# A nanobody against a bacterial thioesterase domain

The target is a bacterial protein annotated as containing a putative thioesterase domain.

Target sequence: MHQIALERLVAYLREKVPMARHFDIRPGRVDDTGLILEAPLASNFNDKKTAFAGTLASLCTLSGWAMTSLVCEDAGYQTDIAVIKSDVRYARPCSEQMIQARCDWPSPEEIGRLIDLLERQSRGVISLNAKVLSRDKTAVTYTGDYSAKIL

Starting nanobody: QVQLQESGGGLVQAGGSLRLSCAASERTSRFYAMGWFRQAPGREREFLAQISRKGLFKYYAESVKDRTTISRDNAKNTVYLEMNNLNADDTGIYFCAASKHFGRLEAEDYDYWGQGTQVTVSS

Modelled complex:
Amino acid sequence: MHQIALERLVAYLREKVPMARHFDIRPGRVDDTGLILEAPLASNFNDKKTAFAGTLASLCTLSGWAMTSLVCEDAGYQTDIAVIKSDVRYARPCSEQMIQARCDWPSPEEIGRLIDLLERQSRGVISLNAKVLSRDKTAVTYTGDYSAKIL
Amino acid sequence: QVQLQESGGGLVQAGGSLRLSCAASERTSRFYAMGWFRQAPGREREFLAQISRKGLFKYYAESVKDRTTISRDNAKNTVYLEMNNLNADDTGIYFCAASKHFGRLEAEDYDYWGQGTQVTVSS
Repeated sequence: MHQIALERLVAYLREKVPMARHFDIRPGRVDDTGLILEAPLASNFNDKKTAFAGTLASLCTLSGWAMTSLVCEDAGYQTDIAVIKSDVRYARPCSEQMIQARCDWPSPEEIGRLIDLLERQSRGVISLNAKVLSRDKTAVTYTGDYSAKIL
Repeated sequence: QVQLQESGGGLVQAGGSLRLSCAASERTSRFYAMGWFRQAPGREREFLAQISRKGLFKYYAESVKDRTTISRDNAKNTVYLEMNNLNADDTGIYFCAASKHFGRLEAEDYDYWGQGTQVTVSS
């Protein structure tokens, strides 16, 4: 169920966001820890043949967008979602053949707060965390703040 | 008017499993969360698990999370609780409840309650 929802969101991104097609963003796995968006390294090289920082930031940003969309949709809302702040730390190069950004599940309290805001004010915000690993070590840490506004 | 009815309680052997159902008389789409609680004699109601409107988010009490599953079938307006490896401390009345809010774990945050179903674990 969650996996099908992620696949639909990525299809939407690839249809509506040209850069998602250029990065070749793909749905990854949904599991107990969160959701994954992925992109192939081969189409996202930097000048050193490791992952392009722009792709890393974009993949993390879109993973948080996807998570925000899932939370809102589960609550029964159609929303306009935008990232309003992000912080990206590049700890080491990423050389994975498939680049994966994992967005953590928000806590029940964070979900509840967003839903309460949407119900009361037709808009809300949520902060989400994402990470990219390379060879089992942290390559990127990401925090993003997302606004959601009921359509 | 929402009415909740639990079923599936009864006598269970220690080490066994319980599988409870909660049927709603109306669509539960007005409520963001459905939860399960239990109450042992002389004790307060204890939160066990909650599930979001479409079932995307599930939350479990730490004490039972490794042996408990909550699920729902929205076409049937039914929420389920499965718990394995039962022991005597699992004896009590099990309640289904509904809340307009998600992430609220206290009984006072739930608006509607079923009548409860007795689960008794024997050795």

The site spans two main stretches of the target: helical L70, V71, D74 and A75 with the loop at G76 and Y77, and the loop from W105 to S107 with the helix carrying P108, I111, I115 and D116. Numbering is sequential along each chain, without an antibody scheme. All structures here are computed, and each outcome is an assessment of a predicted interface, not a measurement.

Every change is made in the binder and compared with the baseline, the best design so far.

## CDR1 beside target Y77

Y32L leaves the modelled interaction about as strong as before. The CDR1 tyrosine hydrogen-bonds to target Y77 and lies against Y77 and I115. Leucine keeps I115 and trades Y77 for A75, while binder Y59 gains a hydrogen bond to the target's P106 backbone. These exchanges may offset one another, and the baseline stays.

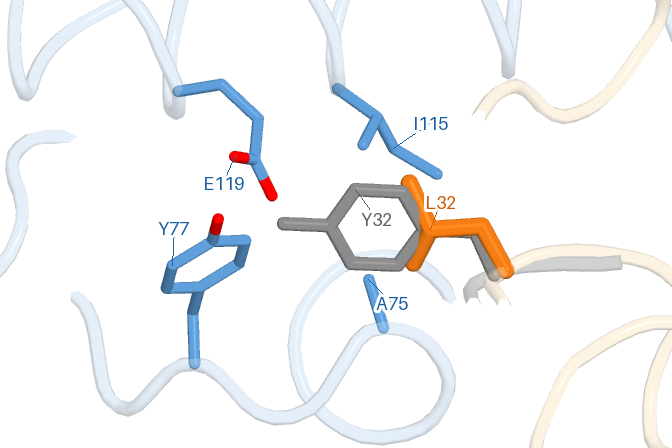
Y32L near target A75, Y77, I115 and E119, with the old side chain gray, the new one orange and target residues blue. Each close-up shows one of several predicted models, with close polar atoms joined by dashes; some don't hold up in repeat predictions, and the text doesn't count them.

## CDR2 around target D74, and CDR3 position 103

Together, L56S and G103I make the modelled interaction much weaker. In the baseline, binder L56 rests against target H2, L70 and D74, and G103 only grazes target P108. The variant has no reliable predicted pose. Lost hydrophobic surface at 56 or added bulk at 103 could be responsible, but the pair cannot separate them.

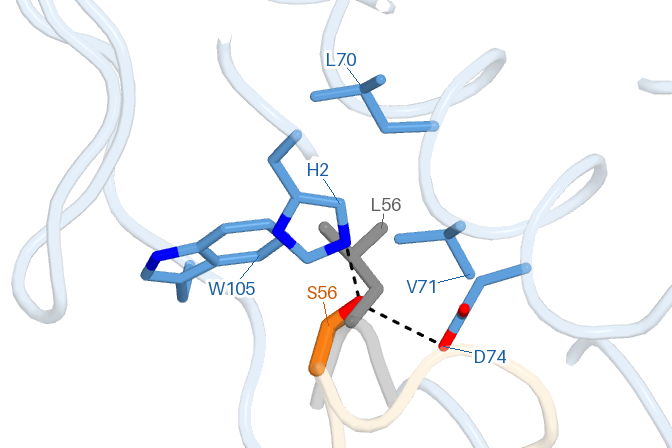
L56S, shown with target H2, L70, V71, D74 and W105.

With S52K and G103R, the modelled interaction weakens sharply. Binder S52 normally hydrogen-bonds to target D74. Lysine might seem a natural partner for that acid, yet no dependable pose emerges. Both changes put long, charged side chains in place of very small residues, so either could crowd the interface.

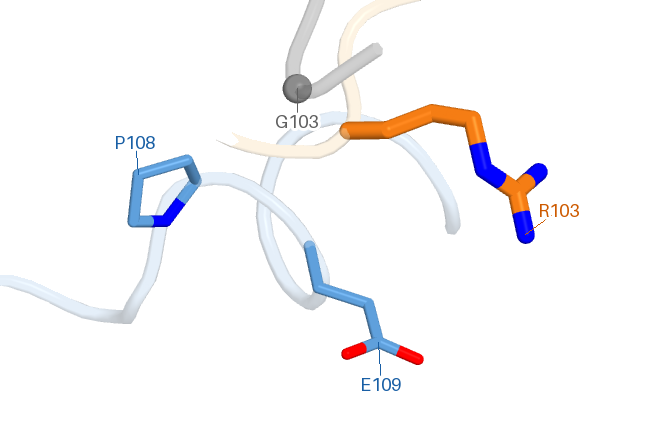
G103R beside target P108 and E109.

R53G weakens the modelled interaction. Arginine lies against target A75 and hydrogen-bonds to its backbone, whereas glycine merely brushes D74. Binder F31 picks up contact with target G76, and binder K54 with E73 and the D74 backbone, but these apparently do not replace a side chain reaching A75.

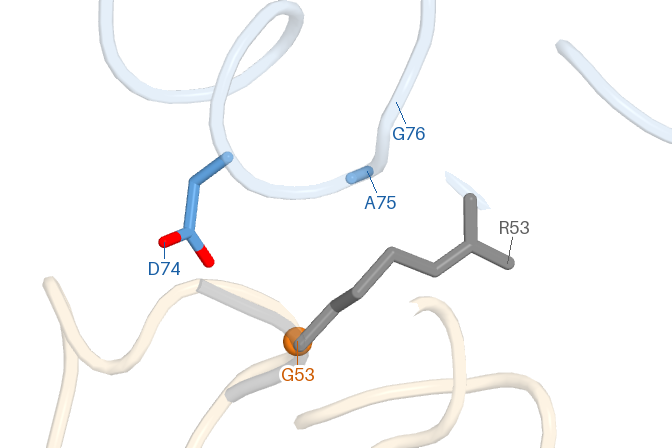
R53G with target D74, A75 and G76.

L56Q on its own gives a far weaker modelled interaction. The complex can no longer be placed with confidence. Glutamine has enough length to stand in for leucine, but brings a polar amide to a spot beside target L70. As with serine, the likely problem is the loss of hydrophobic packing.

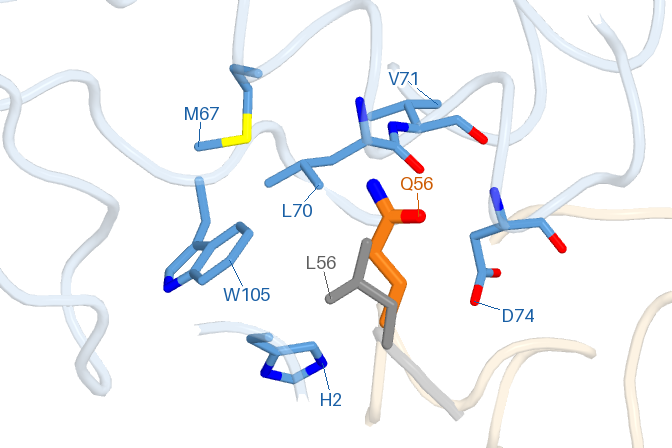
L56Q laid onto the earlier design's pose, among target H2, M67, L70, V71, D74 and W105.

S52V also leaves the modelled interaction much weaker. Valine is only a little larger than serine, but it is branched and cannot hydrogen-bond to target D74 through its side chain. No reliable pose results, suggesting that the hydroxyl, the small size or both matter. The starting design remains the baseline.

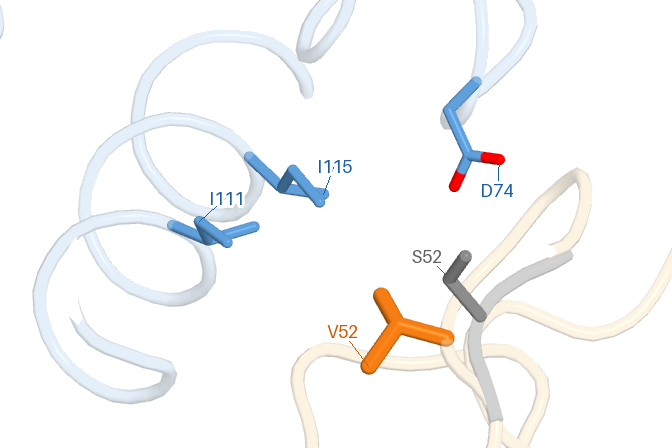
S52V laid onto the earlier design's pose, near target D74, I111 and I115.

## The surface around target P108

L105F makes the modelled interaction much stronger. The CDR3 leucine has no consistent contact with the target, while phenylalanine settles against P108. Aromatic faces pair well with proline rings, which plausibly explains the gain. Binder Y32 also acquires a hydrogen bond to target E119. This variant becomes the baseline.

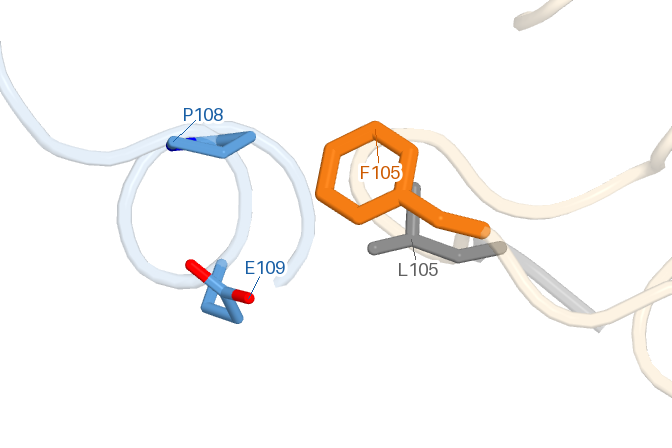
L105F next to target P108 and E109.

Under F105R, the modelled interaction gets weaker. Arginine gives up the packing on target P108 and finds no lasting partner, even with acidic E109 nearby. A flexible, charged chain seems a poor substitute for the ring.

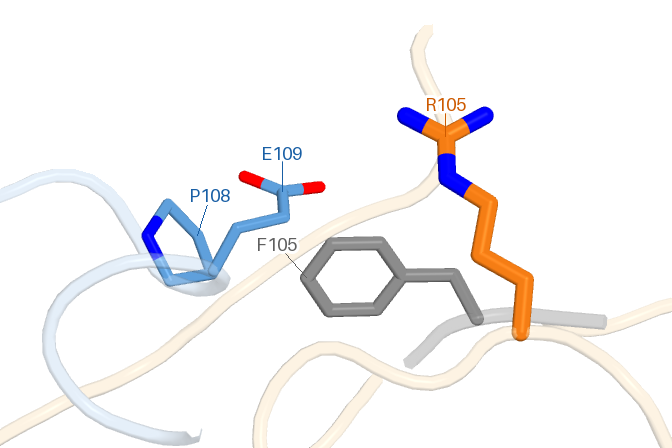
F105R with target P108 and E109.

Y59F makes no appreciable difference to the modelled interaction. Removing this CDR2 hydroxyl costs the hydrogen bond to the target's P106 backbone, but the ring stays on P108 and now touches I111. The ring appears to be the useful part. The baseline keeps tyrosine.

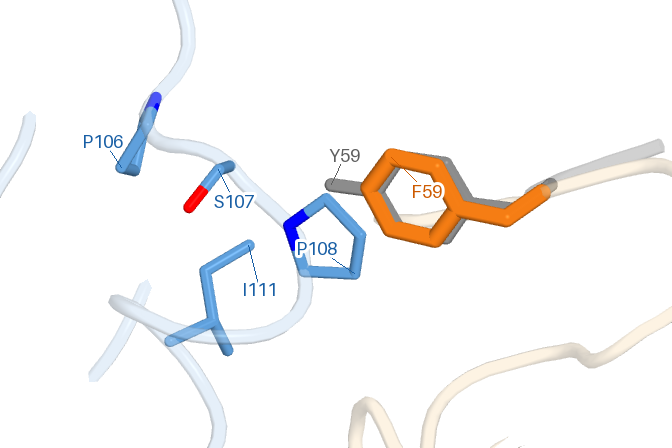
Y59F beside target P106, S107, P108 and I111.

F105W yields a weaker modelled interaction. Tryptophan preserves the contact with target P108 and adds a hydrogen bond to E109, so the contacts do not explain the decline. The larger ring may simply fit less well.

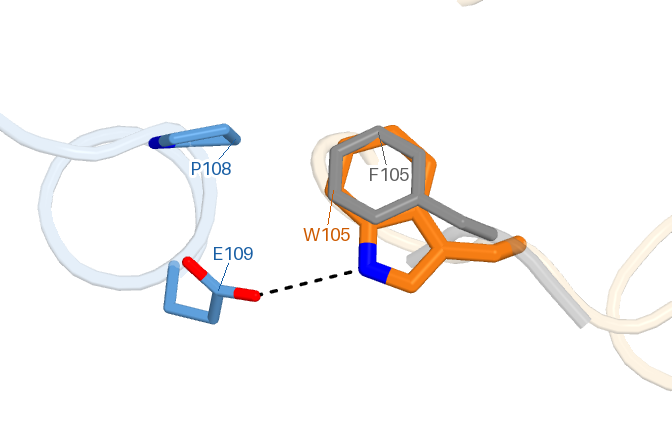
F105W near target P108 and E109.

The change F105D weakens the modelled interaction too. Aspartate is short and charged, and loses the hold on target P108. Farther away, binder Y32 leaves target Y77 and E119 and hydrogen-bonds to D74 instead, so the cost may extend beyond CDR3. Phenylalanine stays in the baseline.

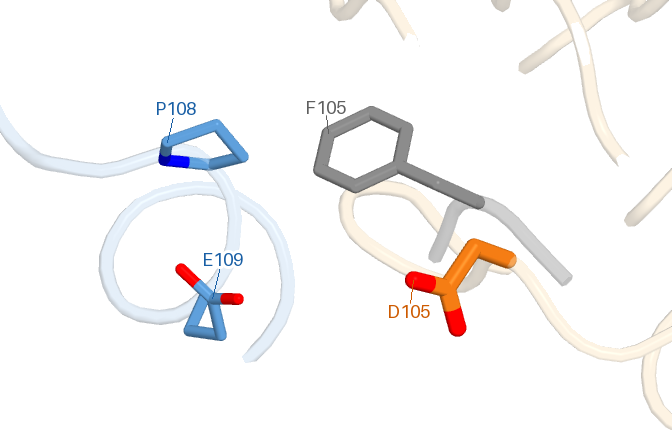
F105D, shown with target P108 and E109.

## Positions 52 and 103, facing the target's helices

After S52N, the modelled interaction is far weaker. Asparagine could in principle donate a hydrogen bond to target D74 as serine does, yet the variant has no trustworthy pose. Taken with valine and lysine, this suggests that polarity is not enough and that the position needs serine's compact shape.

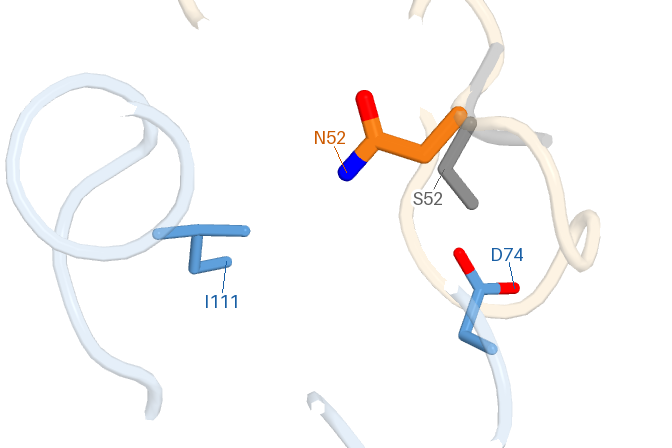
S52N laid onto the earlier design's pose, with target D74 and I111.

G103Q greatly weakens the modelled interaction. Glycine scarcely meets target P108 and E109, whereas glutamine presses against both and against G112. Meanwhile, binder Y32 loses its packing on target Y77 and its hydrogen bond to E119. The added side chain may act as a wedge, making local contacts at the expense of the overall fit.

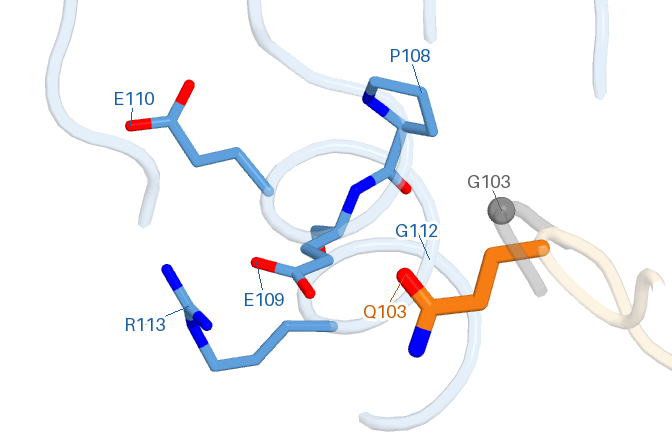
G103Q among target P108, E109, E110, G112 and R113.

G103D likewise produces a much weaker modelled interaction. Aspartate contacts target E109 and G112 but brings its negative charge close to D116, and binder H101 loses its hydrogen bond to that residue. Repulsion probably contributes. Since neutral glutamine also fares badly, the broader need may be for glycine's small size or backbone flexibility. The baseline keeps G103.

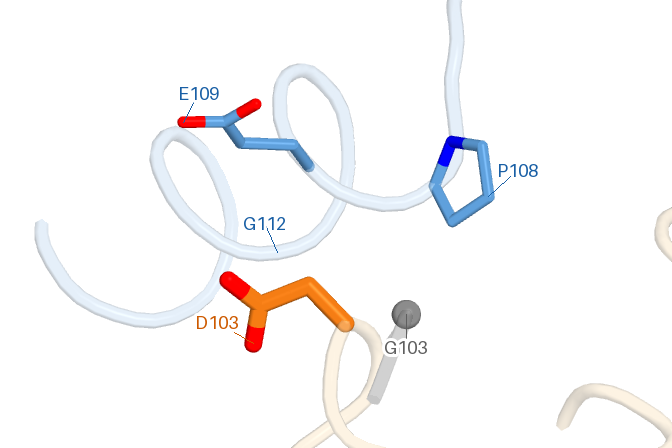
G103D beside target P108, E109 and G112.

## The rim around target D74 and A75

K54G strengthens the modelled interaction. The CDR2 lysine touches target D74, but its hydrogen bonds to that residue come from the backbone. Glycine retains those bonds and sheds only the packing. The contacts alone do not account for the gain, though glycine may let the loop turn around D74 with less strain. The change joins the baseline.

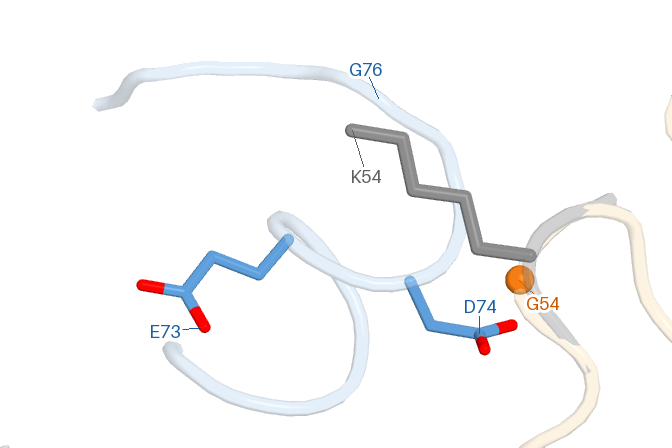
K54G with target E73, D74 and G76.

Y32Q and R53K together make the modelled interaction stronger. Glutamine gives up tyrosine's contacts with target Y77 and E119, keeps I115, and now lies against A75 and hydrogen-bonds to its backbone. Lysine preserves arginine's packing and backbone hydrogen bond at A75. Converging on A75 may help, but neither change is tested alone, so the credit belongs to the pair. Both are carried forward.

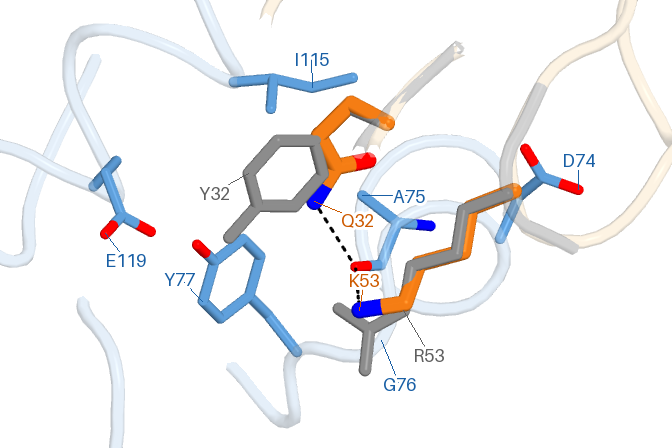
Y32Q and R53K near target D74, A75, G76, Y77, I115 and E119.

## The complete interface

The best design overall carries Y32Q, R53K, K54G and L105F. Its modelled interaction is much stronger than that of the starting nanobody, and its interface is predicted with confidence.

Final nanobody: QVQLQESGGGLVQAGGSLRLSCAASERTSRFQAMGWFRQAPGREREFLAQISKGGLFKYYAESVKDRTTISRDNAKNTVYLEMNNLNADDTGIYFCAASKHFGRFEAEDYDYWGQGTQVTVSS

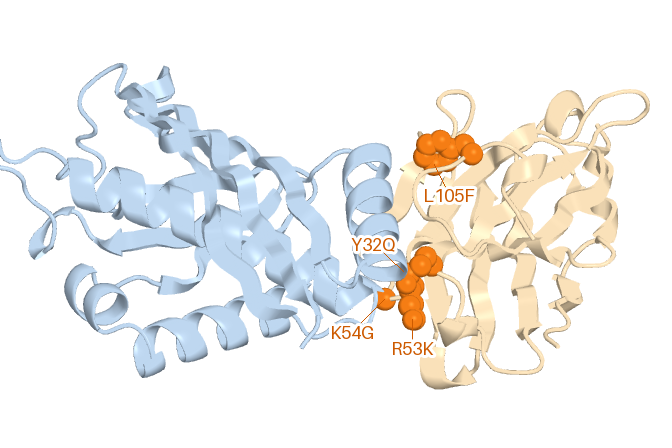
The whole final complex, with the target pale blue, the binder pale orange and side chains that differ from the start as orange spheres.

## What the target asks of a binder

The predictions favor a compact CDR2 around target D74, with serine at binder 52 and backbone hydrogen bonds from G54, G55 and L56. They prefer hydrophobic leucine at 56 and a long hydrogen-bond donor at 53 to reach target A75. Position 32 is more tolerant, with tyrosine, leucine and glutamine all keeping contact with target I115.

Around target P108, the predictions favor aromatic rings: phenylalanine at binder 105 and either tyrosine or phenylalanine at 59. Binder F57 covers target V71, W105 and I111, and F102 covers P108, I111 and G112. Target D116 takes a hydrogen bond from binder H101 and a salt bridge from R104. These last four binder positions are never varied, so their roles rest on the predicted contacts alone.

The models argue against enlarging binder 52 or 103, making 56 polar, removing the side chain at 53, or placing a charge or tryptophan at 105. Acidic groups near target D116 also look unfavorable. An added contact is worth keeping only when the predicted interface improves as a whole.